A methionine flanked by leucines marks this site on a response receiver domain from Geotalea, where a largely hydrophobic helical face lies beside a loop. The binder is a nanobody, numbered sequentially along its chain rather than by an antibody scheme.

Target: MASAKNEKKARILIAEDDPMASNLLQNMLDLIGFDTDVAQTGAEAVKMWEQGEYDLITMDVQMPRMDGLTATRIIREKEKATGGHIPIVAMSAHTFSEDEEKGYAAGMDAYLTKPLDLEHGLATIKALIEC

Starting nanobody: QVQLVESGGGLAQAGGSLRLSCAASGRIDSLVFMAWFRQPPGKEREFVAAGFVIGDNTYYADSVKGRFTISRDNAKNTVYLQMNSLKPEDTAVYYCAATSLLDPEDSEYYQYWGQGTQVTVSS

A model of the two together, with the target as the first chain:
Amino acid sequence: MASAKNEKKARILIAEDDPMASNLLQNMLDLIGFDTDVAQTGAEAVKMWEQGEYDLITMDVQMPRMDGLTATRIIREKEKATGGHIPIVAMSAHTFSEDEEKGYAAGMDAYLTKPLDLEHGLATIKALIEC
Amino acid sequence: QVQLVESGGGLAQAGGSLRLSCAASGRIDSLVFMAWFRQPPGKEREFVAAGFVIGDNTYYADSVKGRFTISRDNAKNTVYLQMNSLKPEDTAVYYCAATSLLDPEDSEYYQYWGQGTQVTVSS
Repeated sequence: MASAKNEKKARILIAEDDPMASNLLQNMLDLIGFDTDVAQTGAEAVKMWEQGEYDLITMDVQMPRMDGLTATRIIREKEKATGGHIPIVAMSAHTFSEDEEKGYAAGMDAYLTKPLDLEHGLATIKALIEC
Repeated sequence: QVQLVESGGGLAQAGGSLRLSCAASGRIDSLVFMAWFRQPPGKEREFVAAGFVIGDNTYYADSVKGRFTISRDNAKNTVYLQMNSLKPEDTAVYYCAATSLLDPEDSEYYQYWGQGTQVTVSS
């Protein structure tokens, strides 16, 4: 049966190991019209991305065991076989340019500092989804 | 610039109630949280309560949960703090604060602050 939905909510995967931080971001994104799911590790993020249909990933750079850079590299490698390029936004508490360069080299599409600024963060997410 | 103006402070008896108000004006469209902090005599400023500007989510310090309620009148861009079951330990200067950053409790991430209003609770 064909769906009559013309304006499907974009679905964002939040990769963040801190439950308070992920809940806060999830609540904000839900309020402004996104559907969200949470992965607590880079490995979970890769698995959930493979198994689901997401429009964007917000990827904390610093997570234990498998960090966001490693998860991003894995996703980009898998995309060579499957096609596509999911937008990945780096999330980091610090502003060292060396870390930002590593994010882009791993295949991230944008870099945002924590705590997230609503206007800048939303503009970045929307721009990437609408590309 | 955002301007914040508090009112409603004063003297209360233990077990009593007070209601604080904070009116916001200026460039308020980018705000994420409006919050109340307090500075007890001789102590550091501490978090009391915060609310999302565009939603219903609220956050409270453990010391005030169940006694204090933050609320918002969107039409007036005003946030309220209803303080019930007041204790002498609630004596402090209460500050309204606002931020565009997604962190409800850390005073370092609050960009805009009111002048403060004194609340004094006698036993």

All structures and outcomes here are computed, with predicted complexes judged at their interface and nothing measured. At the start, the nanobody's CDR2 lies against the helix carrying target Leu24, Asn27, Met28 and Leu31, while CDR3 follows the target loop from Pro115 to Asp117. Each mutant is made from, and compared with, the incumbent, the best design so far.

## Mutant 1: position 102

Phenylalanine in place of Leu102, in CDR3, is expected to hurt badly. The leucine nestles among target Leu24, Leu25, Met28 and Leu116, and its backbone hydrogen-bonds to that of Leu116. With phenylalanine, the complex cannot be placed reliably. The ring may be too bulky for this hydrophobic hollow.

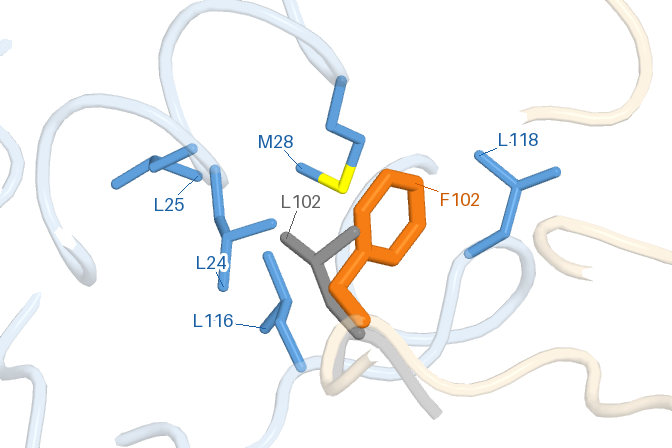
Phenylalanine (orange) in place of Leu102 (gray), with target Leu24, Leu25, Met28 and Leu116 in blue. Only one of the repeated predictions is pictured each time, with dashes for its possible hydrogen bonds; a bond that most other predictions lack is treated as absent in the text.

## Mutant 2: positions 102, 103 and 104

With asparagine in place of Leu102, glutamine in place of Asp103 and phenylalanine in place of Pro104, the nanobody is far less likely to bind, by the model. The original residues cover the hollow, target Pro115 and target Leu24, respectively; the mutant has no dependable pose. A polar amide would suit the hollow poorly, though no mutation can be blamed individually.

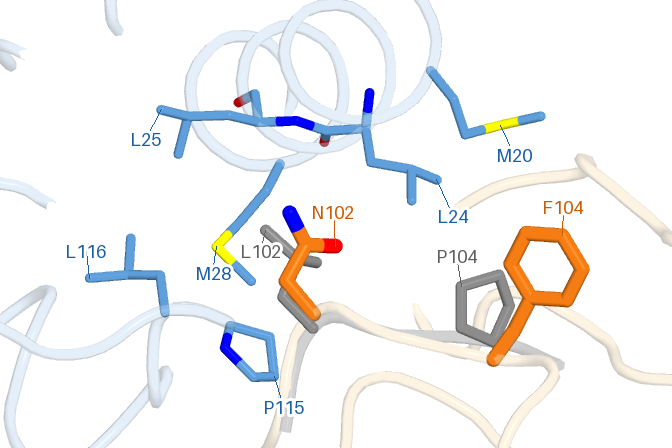
Asparagine at 102 and phenylalanine at 104, with target Leu24, Leu25, Met28 and Pro115.

## Mutant 3: position 59

Glutamate in place of Tyr59, in CDR2, is expected to hurt a great deal. The tyrosine rests on target Leu24, whereas glutamate makes no lasting contact, although binder Phe52 now reaches Leu24. A charged carboxylate is probably poor cover for a leucine.

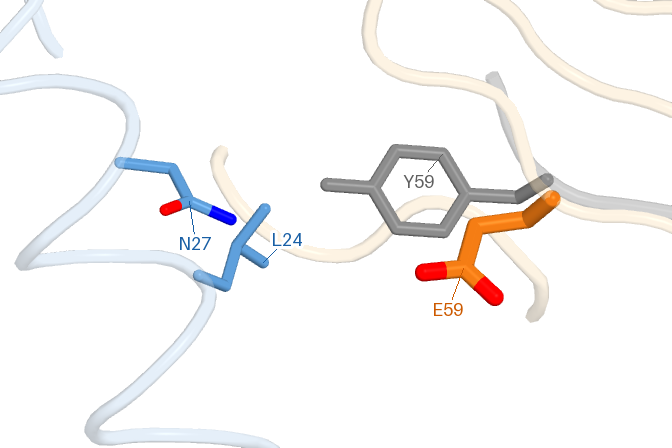
Glutamate in place of Tyr59, with target Leu24 and Asn27.

## Mutant 4: positions 52, 59 and 100

Leucine in place of Phe52, leucine in place of Tyr59 and tyrosine in place of Ser100 make binding much less likely, by the model. Position 52 keeps target Met28 but loses Asn27 and Leu31. Position 59 leaves target Leu24, which binder Phe33 picks up. Tyr100 leans on target Asp117 but lacks the serine's hydrogen bonds to Asp117 and the Leu118 backbone. Any of these losses could contribute.

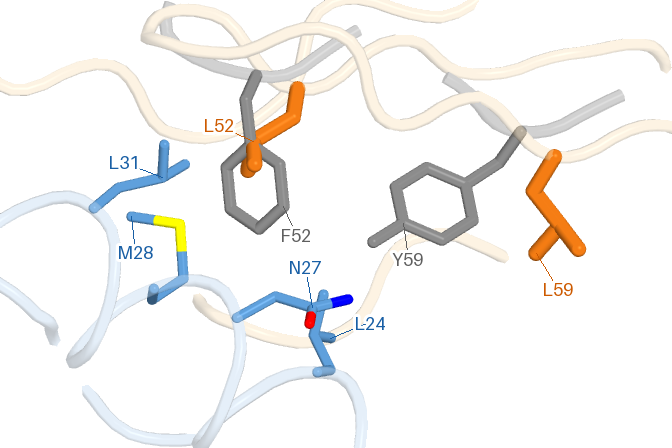
Leucines in place of Phe52 and Tyr59, with target Leu24, Asn27, Met28 and Leu31.

## Mutant 5: position 104

Isoleucine in place of Pro104 is expected to make little difference. Both touch target Leu24, so the proline ring seems dispensable, but the incumbent stays.

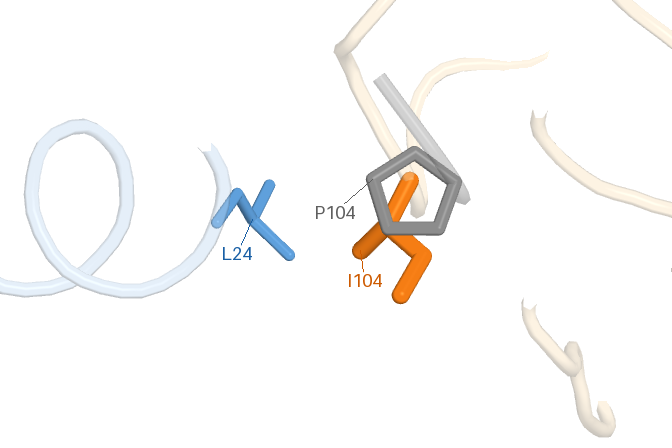
Isoleucine in place of Pro104, with target Leu24.

## Mutant 6: position 57

Isoleucine in place of Asn57, in CDR2, is expected to help. Asparagine meets only target Asn27; isoleucine keeps that contact and adds target Leu31, probably extending hydrophobic cover along the helix. This mutant becomes the incumbent.

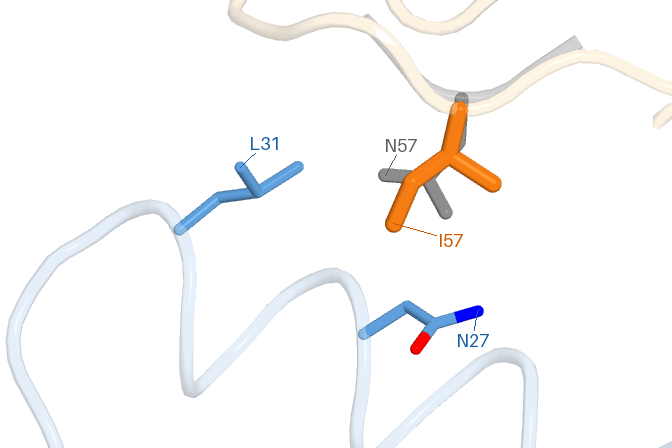
Isoleucine in place of Asn57, with target Asn27 and Leu31.

## Mutant 7: positions 31, 54 and 57

Methionine in place of the binder's Leu31, leucine in place of Ile54 and serine in place of Ile57 are together expected to hurt severely. Position 31, in CDR1, loses its faint contact with target Leu118. Position 54 goes from resting on target Leu31 to grazing it and Leu118, and Ser57 only brushes target Asn27.

Binder Val32 also loses target Met28, Phe52 loses Asn27, and Tyr59 loses a hydrogen bond to Asn27. The whole helix contact appears to loosen, with no single cause isolated.

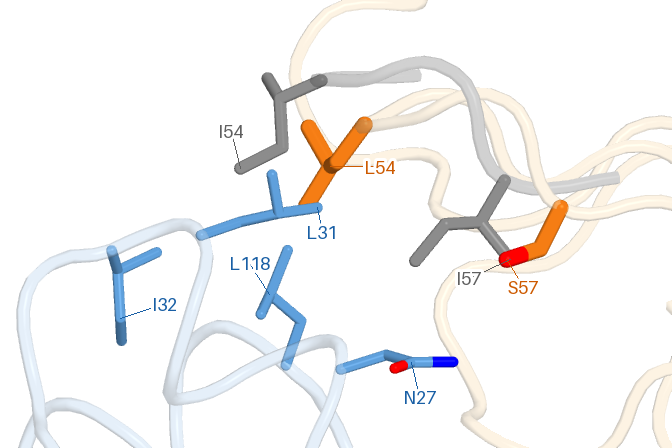
Leucine at 54 and serine at 57, with target Asn27, Leu31, Ile32 and Leu118.

## Mutant 8: position 102

Phenylalanine in place of Leu102, now alongside Ile57, leaves the nanobody far less likely to bind, by the model. The leucine's fit among target Leu24, Leu25, Met28 and Leu116 gives way to an uncertain pose. The added CDR2 contact does not appear to compensate.

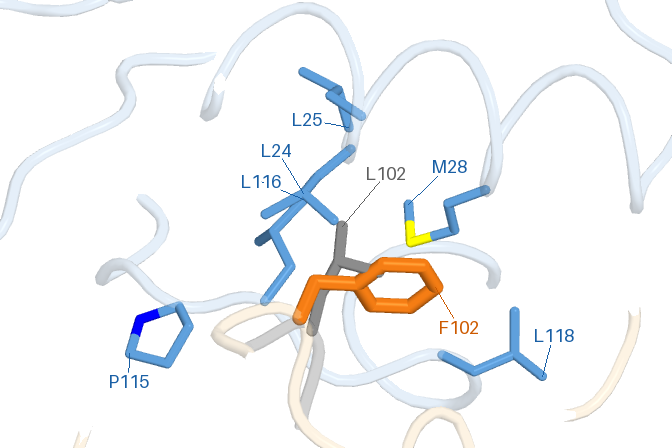
Phenylalanine in place of Leu102, with target Leu24, Leu25, Met28 and Leu116.

## Mutant 9: positions 101, 103 and 109

A CDR3 with arginine in place of Leu101, serine in place of Asp103 and tryptophan in place of Tyr109 is more likely to bind, by the model. All three positions keep their contact with target Pro115. Arg101 also stays against target Asp117 and adds a hydrogen bond to the Pro115 backbone. Elsewhere, binder Arg27 gains a salt bridge with target Glu119.

Adding a positive charge and removing a negative one may suit this acidic region, and tryptophan offers the proline a broader ring, but the credit cannot be divided. All three mutations pass into the new incumbent.

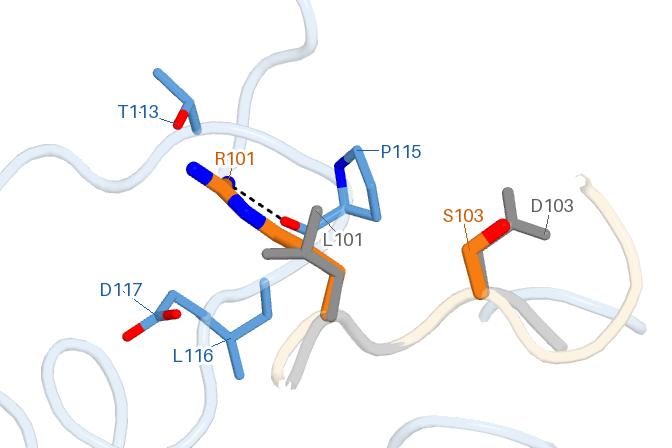
Arginine at 101 and serine at 103, with target Pro115, Leu116 and Asp117.

## Mutant 10: position 102

In the revised CDR3, phenylalanine in place of Leu102 is expected to hurt greatly. The leucine still fills the hollow and pairs with the target Leu116 backbone, while the mutant yields no trustworthy complex. The same result in three backgrounds suggests a constraint of the hollow itself.

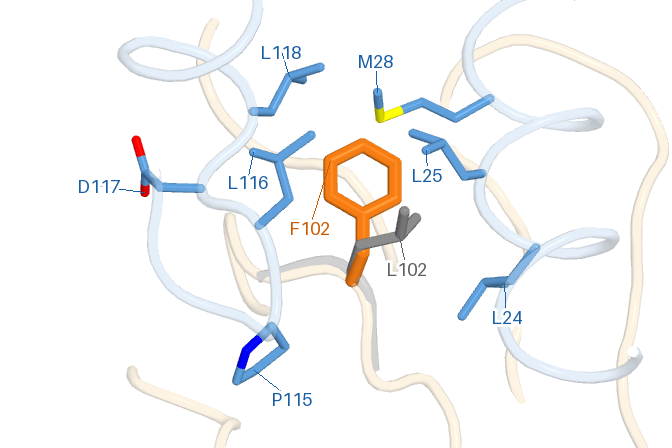
Phenylalanine in place of Leu102, laid onto the earlier design's pose, with target Leu24, Leu25, Met28 and Leu116.

## Mutant 11: positions 52, 57 and 100

By the model, leucine in place of Phe52, tyrosine in place of Ile57 and threonine in place of Ser100 make binding far less likely. In the incumbent, Phe52 and Ile57 share target Asn27 and Leu31, and Ser100 hydrogen-bonds to target Asp117 and Leu118. The mutant's position is too uncertain to show which change matters.

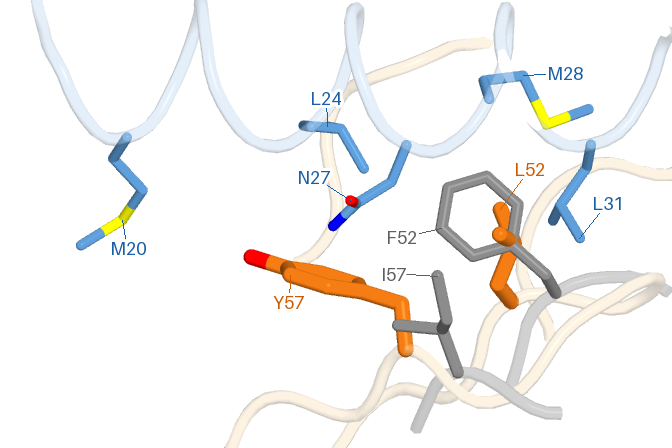
Leucine at 52 and tyrosine at 57, with target Leu24, Asn27, Met28 and Leu31.

## Mutant 12: position 54

Arginine in place of Ile54 is expected to hurt considerably. The isoleucine now sits against target Leu31 and Ile32. Arginine finds no steady partner, and binder Phe52 loses target Asn27. This nonpolar patch probably offers nothing to satisfy a charge.

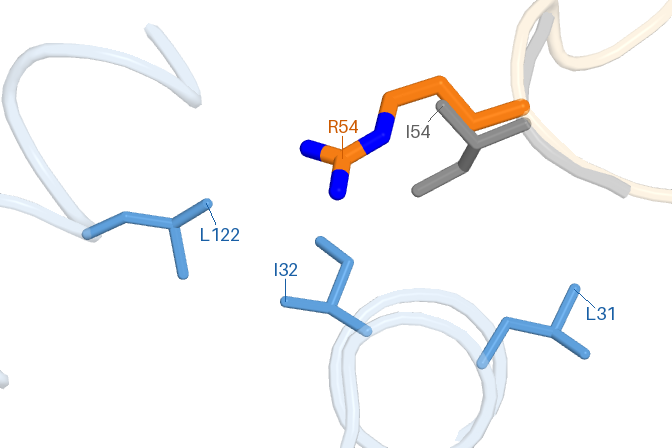
Arginine in place of Ile54, with target Leu31, Ile32 and Leu122.

## Mutant 13: position 57

With threonine in place of Ile57, the design is less likely to bind, by the model. Threonine misses target Leu31 and only skims Asn27, and binder Phe52 loses Leu31 too. Both residues are beta-branched, so isoleucine's advantage probably lies in its length and hydrophobicity.

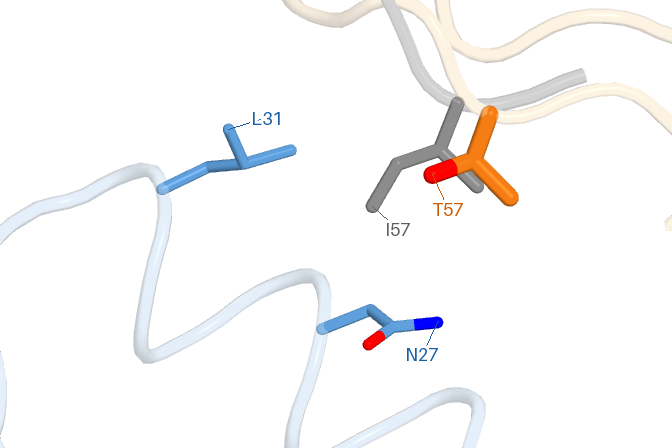
Threonine in place of Ile57, with target Asn27 and Leu31.

## Mutant 14: position 100

Aspartate in place of Ser100 is expected to hurt sharply. The serine hydrogen-bonds to target Asp117 and, through its backbone, to Leu118; the mutant settles into no reliable pose. Repulsion between the two aspartates is a plausible cause.

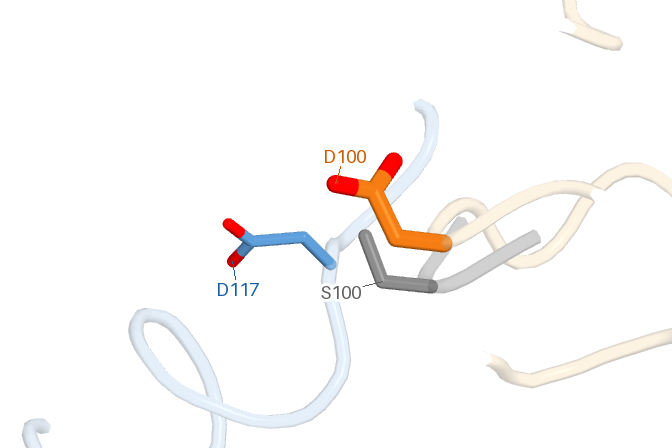
Aspartate in place of Ser100, with target Asp117.

## Mutant 15: position 52

Valine in place of Phe52 lowers the likelihood of binding, by the model. The ring spans target Leu24, Asn27, Met28 and Leu31, while valine reaches only Met28. Binder Ile57 also loses target Leu31, and Tyr59 loses Leu24, suggesting that the ring helps seat its neighbors.

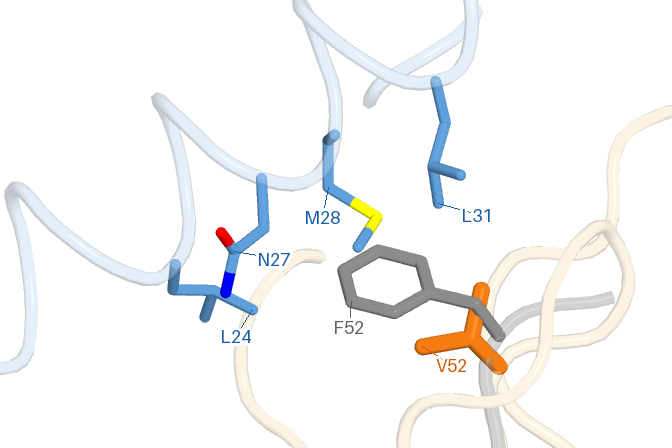
Valine in place of Phe52, with target Leu24, Asn27, Met28 and Leu31.

## Mutant 16: position 104

Leucine in place of Pro104 is expected to help, and the mutation is kept. Like proline and isoleucine, it touches target Leu24, while binder Leu102 loses its packing against target Leu116 but retains the backbone hydrogen bond. These contacts do not explain the gain; leucine's shape may simply fit better.

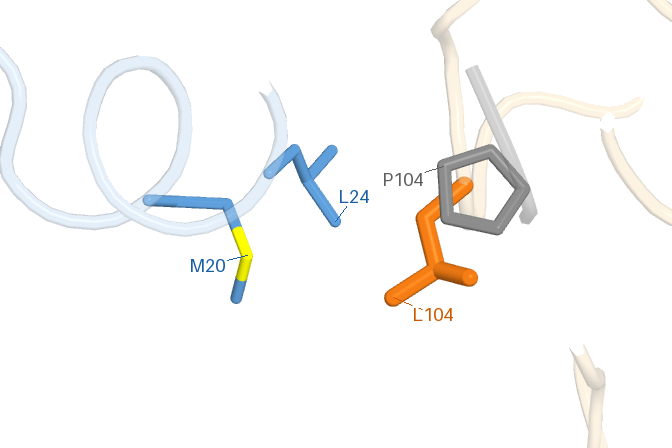
Leucine in place of Pro104, with target Met20 and Leu24.

## What the target wants

The best design is mutant 16, which carries Ile57, Arg101, Ser103, Leu104 and Trp109. Its interface is confidently modelled, and it is predicted to be far more likely to bind than the starting nanobody.

Final nanobody: QVQLVESGGGLAQAGGSLRLSCAASGRIDSLVFMAWFRQPPGKEREFVAAGFVIGDITYYADSVKGRFTISRDNAKNTVYLQMNSLKPEDTAVYYCAATSRLSLEDSEWYQYWGQGTQVTVSS

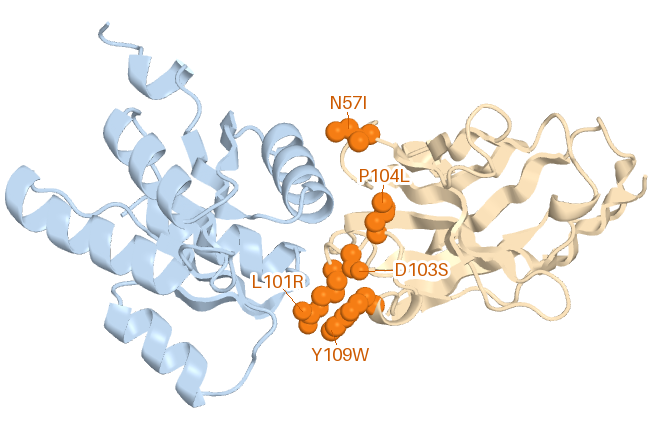
The final complex, with the target pale blue, the binder pale orange and side chains that differ from the start as orange spheres.

Against the target helix, the predictions favor close hydrophobic cover. The binder needs leucine at 102, in the hollow by target Leu24, Leu25 and Met28, and a broad ring such as Phe52 across the helix. Isoleucines at 54 and 57 suit target Leu31, while Tyr59 and Leu104 cover target Leu24.

Along the target loop, they favor a small hydrogen-bonding serine at 100 facing Asp117, and backbone pairing from binder positions 100 and 102 to target Leu118 and Leu116. Arg101, Ser103 and Trp109 around target Pro115 are supported only as a set.

They argue against phenylalanine at 102, a small side chain at 52, a short polar one at 57, arginine at 54, and an acidic residue at 59 or 100.